# Designing a nanobody against MsrA

The target was peptide methionine sulfoxide reductase MsrA from Pseudomonadota.

Target sequence: MTQQAIFAGGCFWCVEAVFNQIKGVEKATSGYINGTTENPTYKEVCTGETGHAEAVKVEFDATVISYEKLLDIFFSIHNPTQLNHQGEDVGTQYRTGIYYLNDEQEQLANKKIAELQPHFAEKIVTEVLPAQTFYPAEDYHQGYLLQNPQNSYCNLVATPKFLKAKVKFEEIWK

Starting nanobody, numbered sequentially along the chain: QVQLQESGGGLVQAGGSLRLSCAASGNTDLTYAMGWYRQAPGKEREFVAAIAYQGYTLYADSVKGRFTISRDNAKNTVYLQMNSLKPEDTAVYYCASGRGEYWGQGTQVTVSS

Predicted structure:
């Protein structure tokens, strides 16, 4: 049974690439969510004026992988204590967030945050909010990390995160 | 296509100051975050500072309180004011726009003791 989950953990290139490699994830799509404008472009979102977060929509087979496991992956691939930046990427579009589609997802997200908080010296600032309309990002953003090995940001920032995730989740890696 | 051009590098004695500029040219909307990176000989390129289009800033711990990043969106220009320079600040400084899509050629900063 295919379900959806929506996460914001900074730049969506790395987050998308990781989730697309997880057994039970059918597709991860980069996009924008929970802002105040309709049909935003990447350029508009980069201004920080649309209110949208960069996010990834994960379509998954709940008989193969649980939402709780997706939460484990999400929190392992970004710093959830950073407000209005992720690593070196500065701007409100890079905030940490979980945009739930039902009450169970909300409850599980809040439970996971409570369980993880003792492992962080600073407060987890991940927002847990109802999902608004998810707007897929432009086609060139989809699959960007693996298709653009020459990009300097990918080499310095995104690929190290991706490779670390591959090691950590080897048992469920495609 | 966007081109980034740094200026303002040079030789300075420890404790001195320099101001770097990065001007963007070409048909571009620079709504991206802009930043400065540096690379010392034999070292990996490291983050120095970044500024969002809205003006939010972020600094590496090694430069906090000494360096100030600013931008003039009307001129598509980003600045790095470097005060209280130390020999360990010696590096080639690179301007970047977006997530690594555009990089300048770099400007040398050399701080003598």
């Amino acid at each position: 049974m295919t379900q959806q989950a929506i996460f914001a953990g900074g730049c969506f290139w790395c987050v998308e690439a990781v989730f697309n490699q997880i057994k039970g994830v059918e597709k991860a799509t980069s996009g924008y969510i929970n802002g105040t404008t309709e049909n935003p472009t990447y350029k508009e979102v980069c201004t920080g004026e649309t209110g949208h977060a960069e996010a990834v929509k994960v379509e998954f087979d709940a008989t193969v992988i649980s939402y709780e496991k997706l939460l484990d992956i999400f929190f392992s691939i970004h710093n959830p204590t950073q407000l209005n930046h992720q690593g070196e990427d500065v701007g409100t579009q890079y905030r940490t967030g979980i945009y739930y589609l039902n009450d169970e997802q909300e409850q599980l997200a809040n439970k996971k945050i409570a369980e993880l908080q003792p492992h962080f010296a600073e407060k987890i600032v991940t927002e847990v909010l109802p999902a608004q309309t998810f707007y897929p990002a432009e086609d060139y953003h989809q699959g960007y990390l693996l298709q653009n090995p020459q990009n300097s940001y990918c080499n310095l920032v995104a690929t190290p995160k991706f490779l670390k995730a591959k090691v950590k989740f080897e048992e469920i890696w495609k | 296509q966007v081109q980034l051009q740094e200026s303002g590098g040079g030789l300075v004695q420890a404790g001195g100051s320099l101001r770097l500029s990065c001007a963007a040219s070409g048909n571009t909307d620079l709504t991206y975050a802009m930043g400065w990176y540096r690379q010392a000989p034999g070292k990996e390129r490291e983050f120095v500072a970044a500024i969002a289009y809205q003006g939010y800033t972020l600094y590496a711990d090694s430069v906090k309180g000494r360096f100030t990043i600013s931008r003039d969106n009307a001129k598509n220009t980003v600045y790095l004011q470097m005060n209280s320079l130390k020999p360990e600040d010696t590096a080639v400084y690179y301007c970047a726009s977006g997530r690594g899509e555009y990089w300048g050629q770099g400007t040398q900063v050399t701080v003598s003791s």

All structures and binding outcomes here were computational predictions, and none was measured.

## CDR2 and CDR3

The first design swapped the nanobody's leucine 58 to valine and arginine 99 to glutamate, and the predicted effect on binding was negative. Arg99 had lain against the target's Cys11, Trp13, Tyr42 and Tyr153, hydrogen-bonding to Tyr42 and forming a salt bridge with Glu54. Glutamate kept much of that contact but put a negative charge near the target's Glu54 and Asp89, while the shorter Val58 no longer reached Glu88. Repulsion was a plausible cause, though the swaps were not separated.

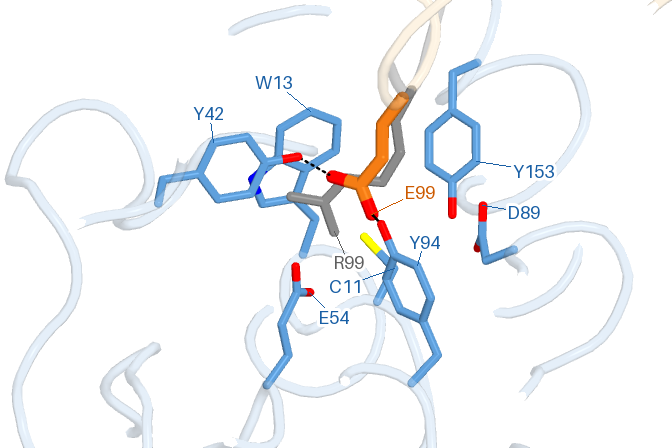
Arginine 99 to glutamate near the target's Trp13, Tyr42, Glu54 and Asp89, with the old side chain gray, the new one orange and target residues blue. Each close-up shows one of several predicted models, with close polar atoms joined by dashes; the text goes by what most predictions agree on, which may be fewer bonds.

The predicted affinity with arginine 99 to glycine trailed far behind that of the parent sequence, which was still the starting nanobody. No reliable binding pose emerged. Glycine offered neither charge nor reach, suggesting that this aromatic, acidic pocket needed both.

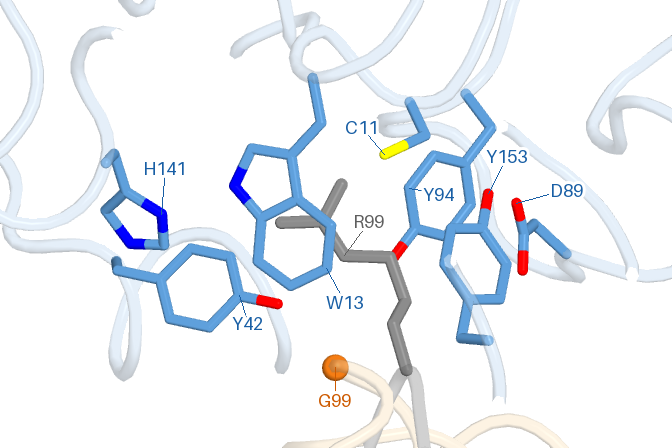
Arginine 99 to glycine, laid onto the parent's pose, near the target's Cys11, Trp13, Tyr42 and Tyr153.

Swapping tyrosine 56 to leucine appeared to leave modeled binding about the same. Tyrosine had rested on the target's Thr92, whereas leucine settled on Gly91, and the nanobody's Gln54 picked up contact with the target's Glu49. The ring seemed dispensable, but the parent sequence kept it.

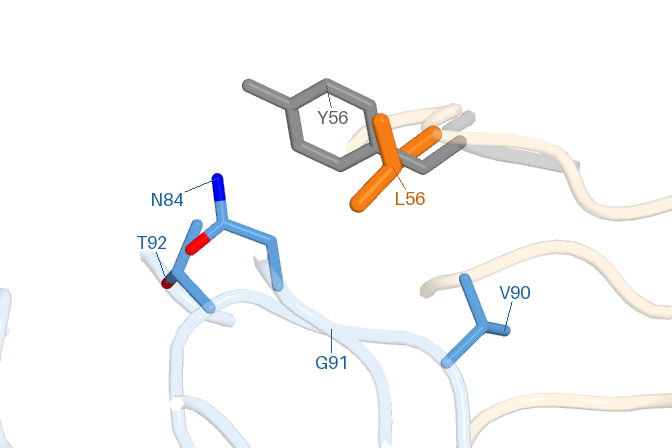
Tyrosine 56 to leucine beside the target's Gly91 and Thr92.

## CDR1 and the neighboring loops

The effect of swapping tyrosine 32 to aspartate and alanine 33 to serine was predicted to be positive. Tyr32 had leaned on the target's Tyr42 and Cys46, while aspartate, a good acceptor for a tyrosine hydroxyl, hydrogen-bonded to Tyr42. Position 33 only grazed the target's Val90 either way. New hydrogen bonds also linked the nanobody's Asp29 backbone and Gln54 to the target's Lys43 and Gln93, respectively. Neither swap could take sole credit, and both entered the parent sequence.

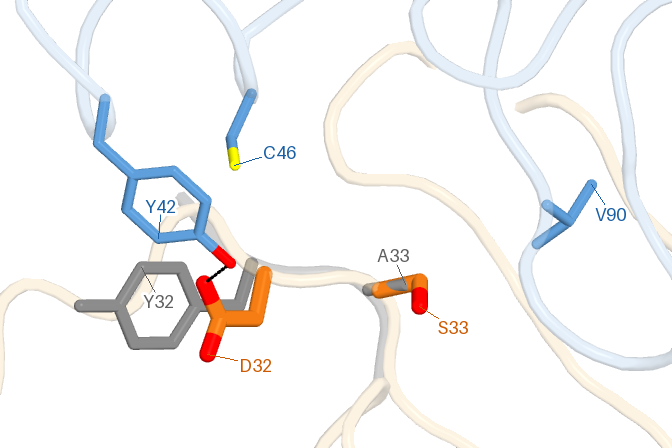
Tyrosine 32 to aspartate and alanine 33 to serine, with the target's Tyr42, Cys46 and Val90.

With threonine 31 to glutamine, computed affinity fell below that of the parent sequence. Glutamine still touched the target's Thr47 but lost threonine's hydrogen bond to the Lys43 backbone, perhaps because it was too long. A hydrogen bond gained between the nanobody's Arg99 and the target's Tyr42 did not compensate.

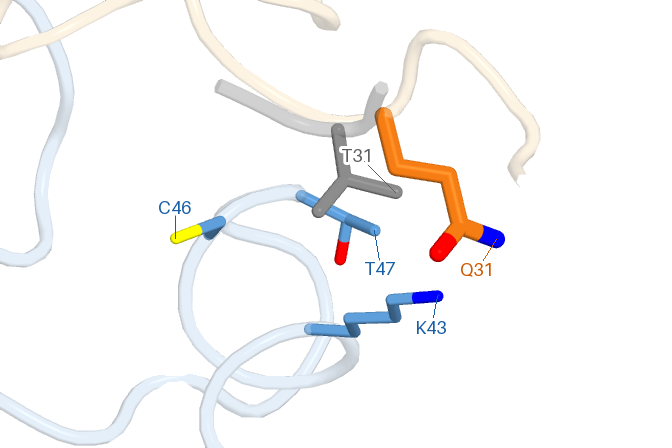
Threonine 31 to glutamine beside the target's Lys43, Cys46 and Thr47.

The next design modeled glycine 98 to phenylalanine, which appeared to impair binding. Glycine had only skimmed the target's Asp89 and Tyr153, and the ring merely brushed Tyr42, Glu88 and Asp89. The nanobody's Ser33 gained a hydrogen bond to the target's Val90 backbone, so the contacts did not clearly explain the loss.

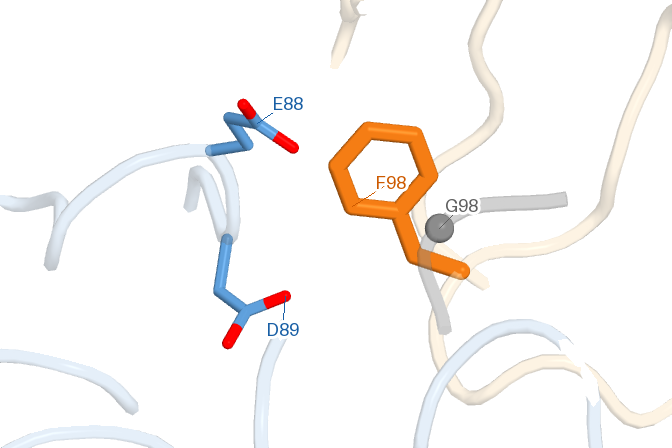
Glycine 98 to phenylalanine near the target's Glu88 and Asp89.

The predicted effect of aspartate 32 to proline was strongly negative, with no dependable pose. Proline could not reproduce the hydrogen bond to the target's Tyr42, and its ring may also have constrained CDR1 unfavorably.

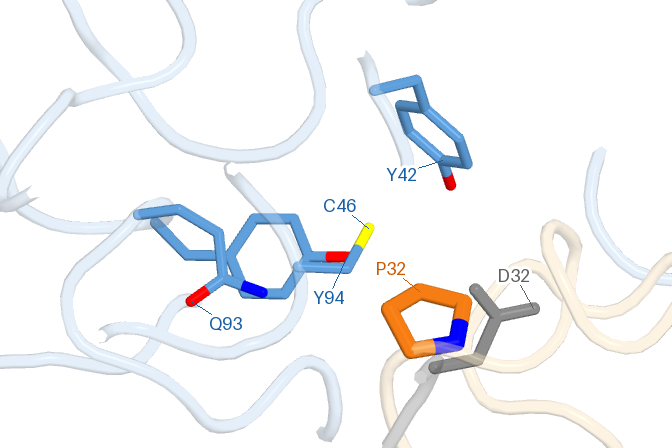
Aspartate 32 to proline, with the target's Tyr42, Cys46 and Tyr94.

The affinity expected from tyrosine 53 to valine was far below that of the parent sequence. Tyr53 had rested against the target's Thr47, and without it the complex could not be modeled with confidence. A small hydrophobic group apparently could not replace the ring.

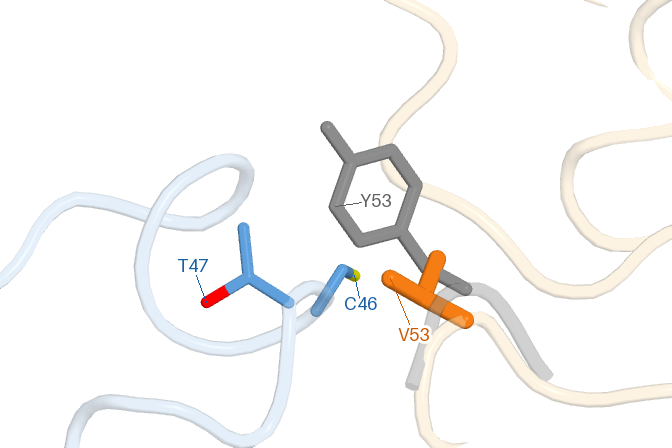
Tyrosine 53 to valine beside the target's Cys46 and Thr47.

Swapping tyrosine 53 to serine appeared to impair modeled binding severely, again leaving the pose uncertain. Serine offered a hydroxyl but little surface for the target's Thr47. Together with valine, this suggested that tyrosine's size or flat shape mattered.

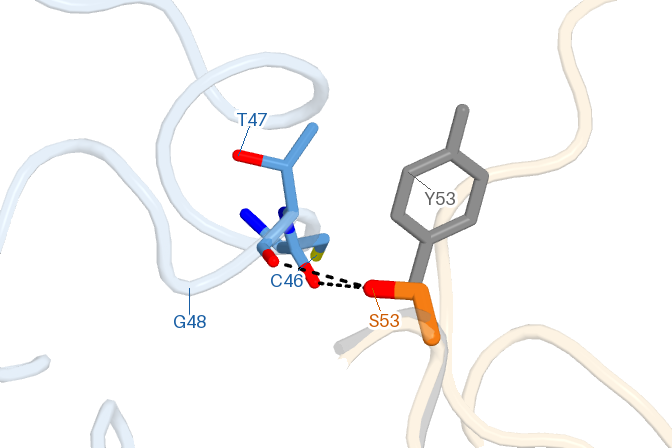
Tyrosine 53 to serine near the target's Cys46, Thr47 and Gly48.

The computed effect of threonine 31 to aspartate was negative. Aspartate still touched the target's Thr47 and made a backbone-to-backbone hydrogen bond with it, but the bond to the Lys43 backbone disappeared. A carboxylate cannot donate to a carbonyl as threonine can, which may explain that. The nanobody's Gln54 also lost contact with the target's Thr47 and Gln93, and small gains elsewhere did not compensate.

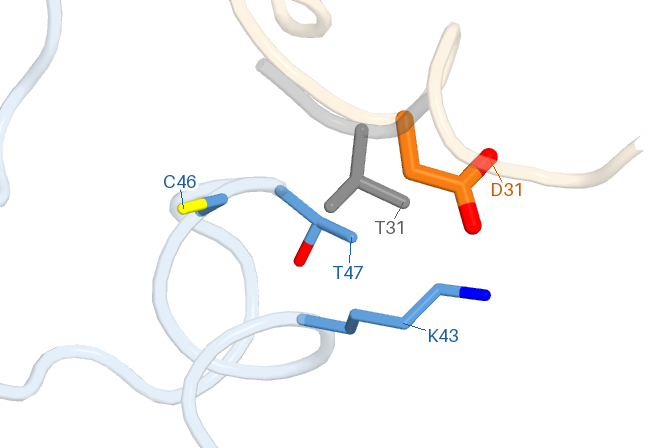
Threonine 31 to aspartate, with the target's Lys43, Cys46 and Thr47.

With aspartate 32 to lysine, predicted affinity trailed the parent sequence by a wide margin, and no convincing pose was found. A long, positive side chain had replaced the short acceptor facing the target's Tyr42, and it probably suited that spot in neither size nor charge.

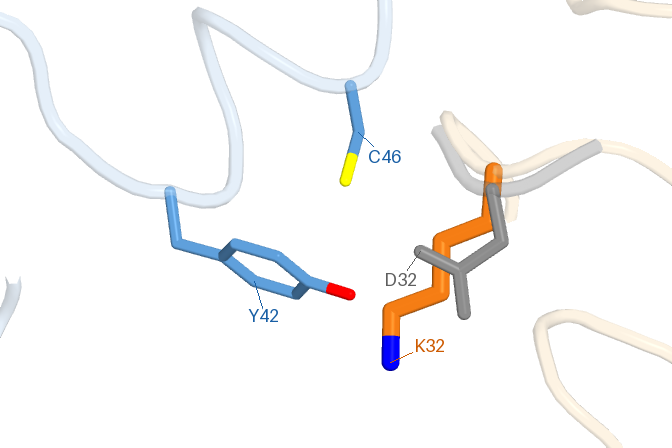
Aspartate 32 to lysine beside the target's Tyr42 and Cys46.

Modeling serine 33 to isoleucine pointed to much weaker binding, without a trustworthy pose. Serine had made only glancing contact with the target's Val90. Since alanine had also fitted there, the likely problem was too little room for a branched side chain.

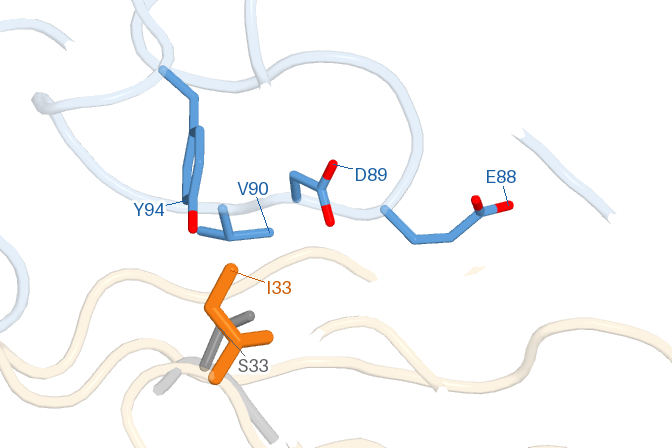
Serine 33 to isoleucine near the target's Glu88, Asp89, Val90 and Tyr94.

## CDR3 and CDR1

The predicted effect of glycine 98 to proline was strongly positive. Like glycine, proline hardly touched the target's Tyr153, so the change seemed to act through its neighbors. The nanobody's Arg99 gained hydrogen bonds to the target's Tyr42 and Tyr94, and its Glu101 gained one to Asn151, although the Asp29 backbone and Gln54 lost theirs to the target's Lys43 and Gln93. Proline restricts backbone rotation and may have held CDR3 in a useful shape. This design became the parent sequence.

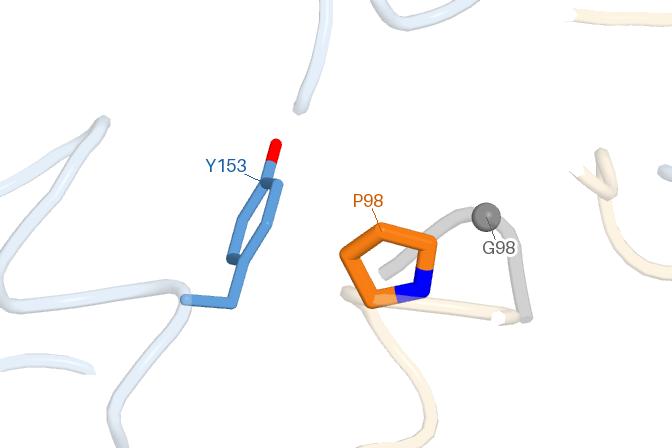
Glycine 98 to proline near the target's Tyr153, with the old nanobody laid onto the new pose.

On this background, the expected affinity with aspartate 32 to proline was lower than that of the parent sequence. This time a pose was retained, and both residues sat only loosely against the target's Tyr42 and Cys46. The contacts did not explain the drop, though an effect on CDR1's shape remained possible.

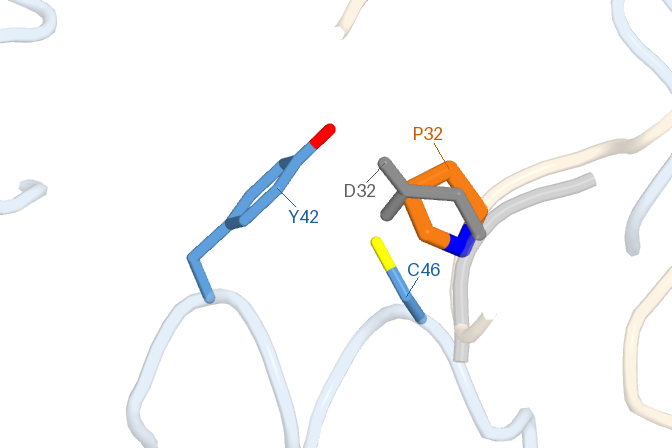
Aspartate 32 to proline beside the target's Tyr42 and Cys46.

Swapping proline 98 to valine appeared to weaken modeled binding. Valine made firmer contact than proline had, resting on the target's Asp89. However, despite some gains elsewhere, the nanobody's Arg99 lost contact with the target's Tyr153, its Thr31 stopped pressing on Lys43, and its Tyr37 lost a hydrogen bond to Glu88. As with phenylalanine, bulk seemed no substitute for proline's backbone constraint.

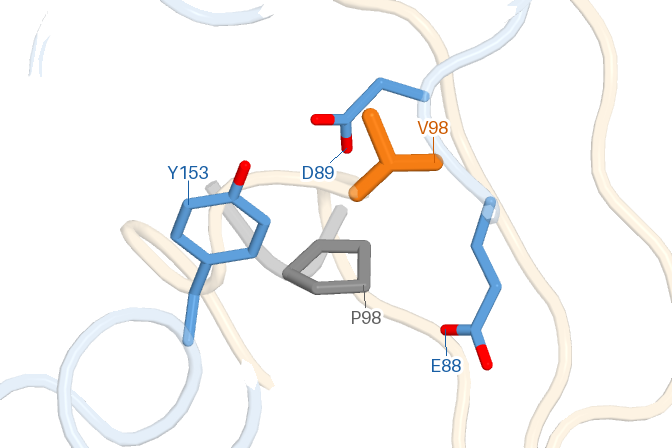
Proline 98 to valine, with the target's Glu88, Asp89 and Tyr153.

The computed effect of threonine 31 to asparagine was positive. Asparagine kept the hydrogen bond to the target's Lys43 backbone and the contact with Thr47, while trading packing on Lys43 for Cys46. The nanobody's Gln54 gained contact with the target's Thr92, and its Glu101 lost some with Ser152. Shorter than glutamine and, unlike aspartate, a donor, asparagine plausibly had the reach and chemistry this site favored. It joined the parent sequence.

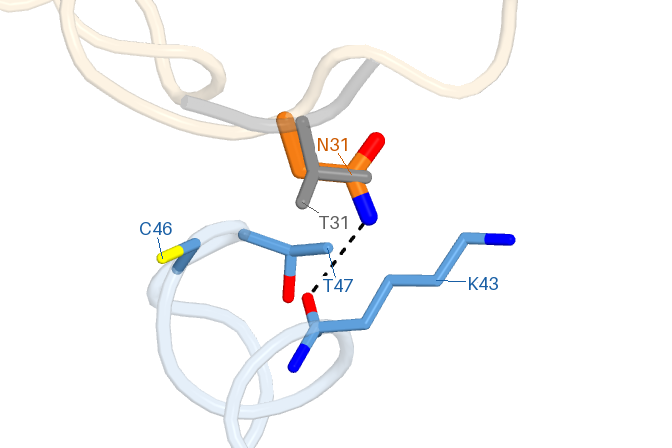
Threonine 31 to asparagine beside the target's Lys43, Cys46 and Thr47.

With aspartate 32 to tyrosine and glutamate 101 to glutamine, predicted affinity fell far short of the parent sequence. Asp32 had by now been hydrogen-bonding to the target's Tyr42 and Tyr94, whereas tyrosine only lay against Tyr42 and Cys46. Gln101 gave up glutamate's hydrogen bonds to the target's Asn151 and Ser152. The nanobody's Asn31 and Ser33 also let go of the target's Cys46 and Val90, respectively. Either swap, or both, could have caused the drop.

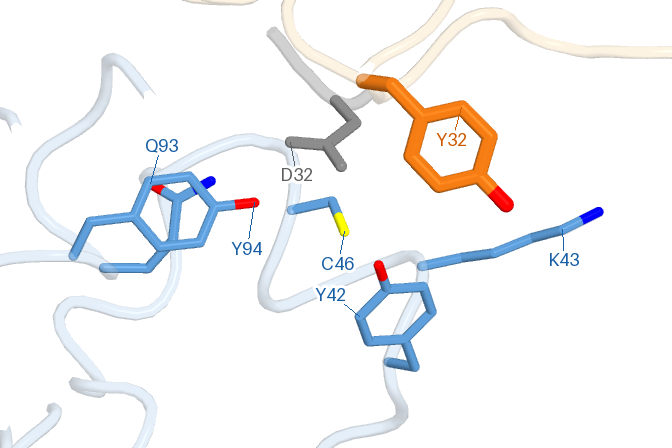
Aspartate 32 to tyrosine, with the target's Tyr42, Cys46 and Tyr94.

## What the MsrA surface favored

The best design carried Asn31, Asp32, Ser33 and Pro98. It had a confidently modeled interface and was predicted to bind far better than the start.

Final sequence: QVQLQESGGGLVQAGGSLRLSCAASGNTDLNDSMGWYRQAPGKEREFVAAIAYQGYTLYADSVKGRFTISRDNAKNTVYLQMNSLKPEDTAVYYCASPRGEYWGQGTQVTVSS

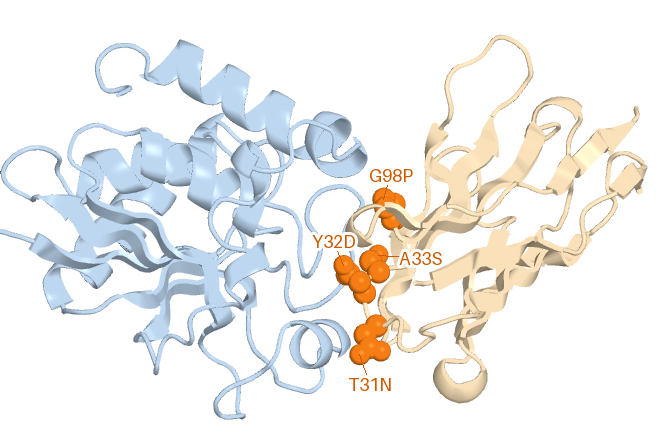
The whole final complex, with MsrA pale blue, the nanobody pale orange and the side chains that differ from the start as orange spheres.

In CDR3, the predictions favored Arg99 reaching among the target's aromatic residues to Glu54, with proline before it. They also supported keeping Glu101 against the target's Asn151 and Ser152, although it was never changed alone.

In CDR1, they favored a short hydrogen-bond donor at 31 for the target's Lys43 backbone, a short acceptor at 32 for Tyr42 and Tyr94, and a small residue at 33 beside Val90. In CDR2, they favored keeping Tyr53 on the target's Thr47, while position 56 tolerated leucine. The nanobody's Asp29 paired with the target's Lys43, and its Tyr37 and Phe47 met Glu88, but none of these was varied.

The predictions argued against removing or reversing the charge at 99, bulky hydrophobic residues at 33 or 98, small residues at 53, glutamine or aspartate at 31, and proline or lysine at 32.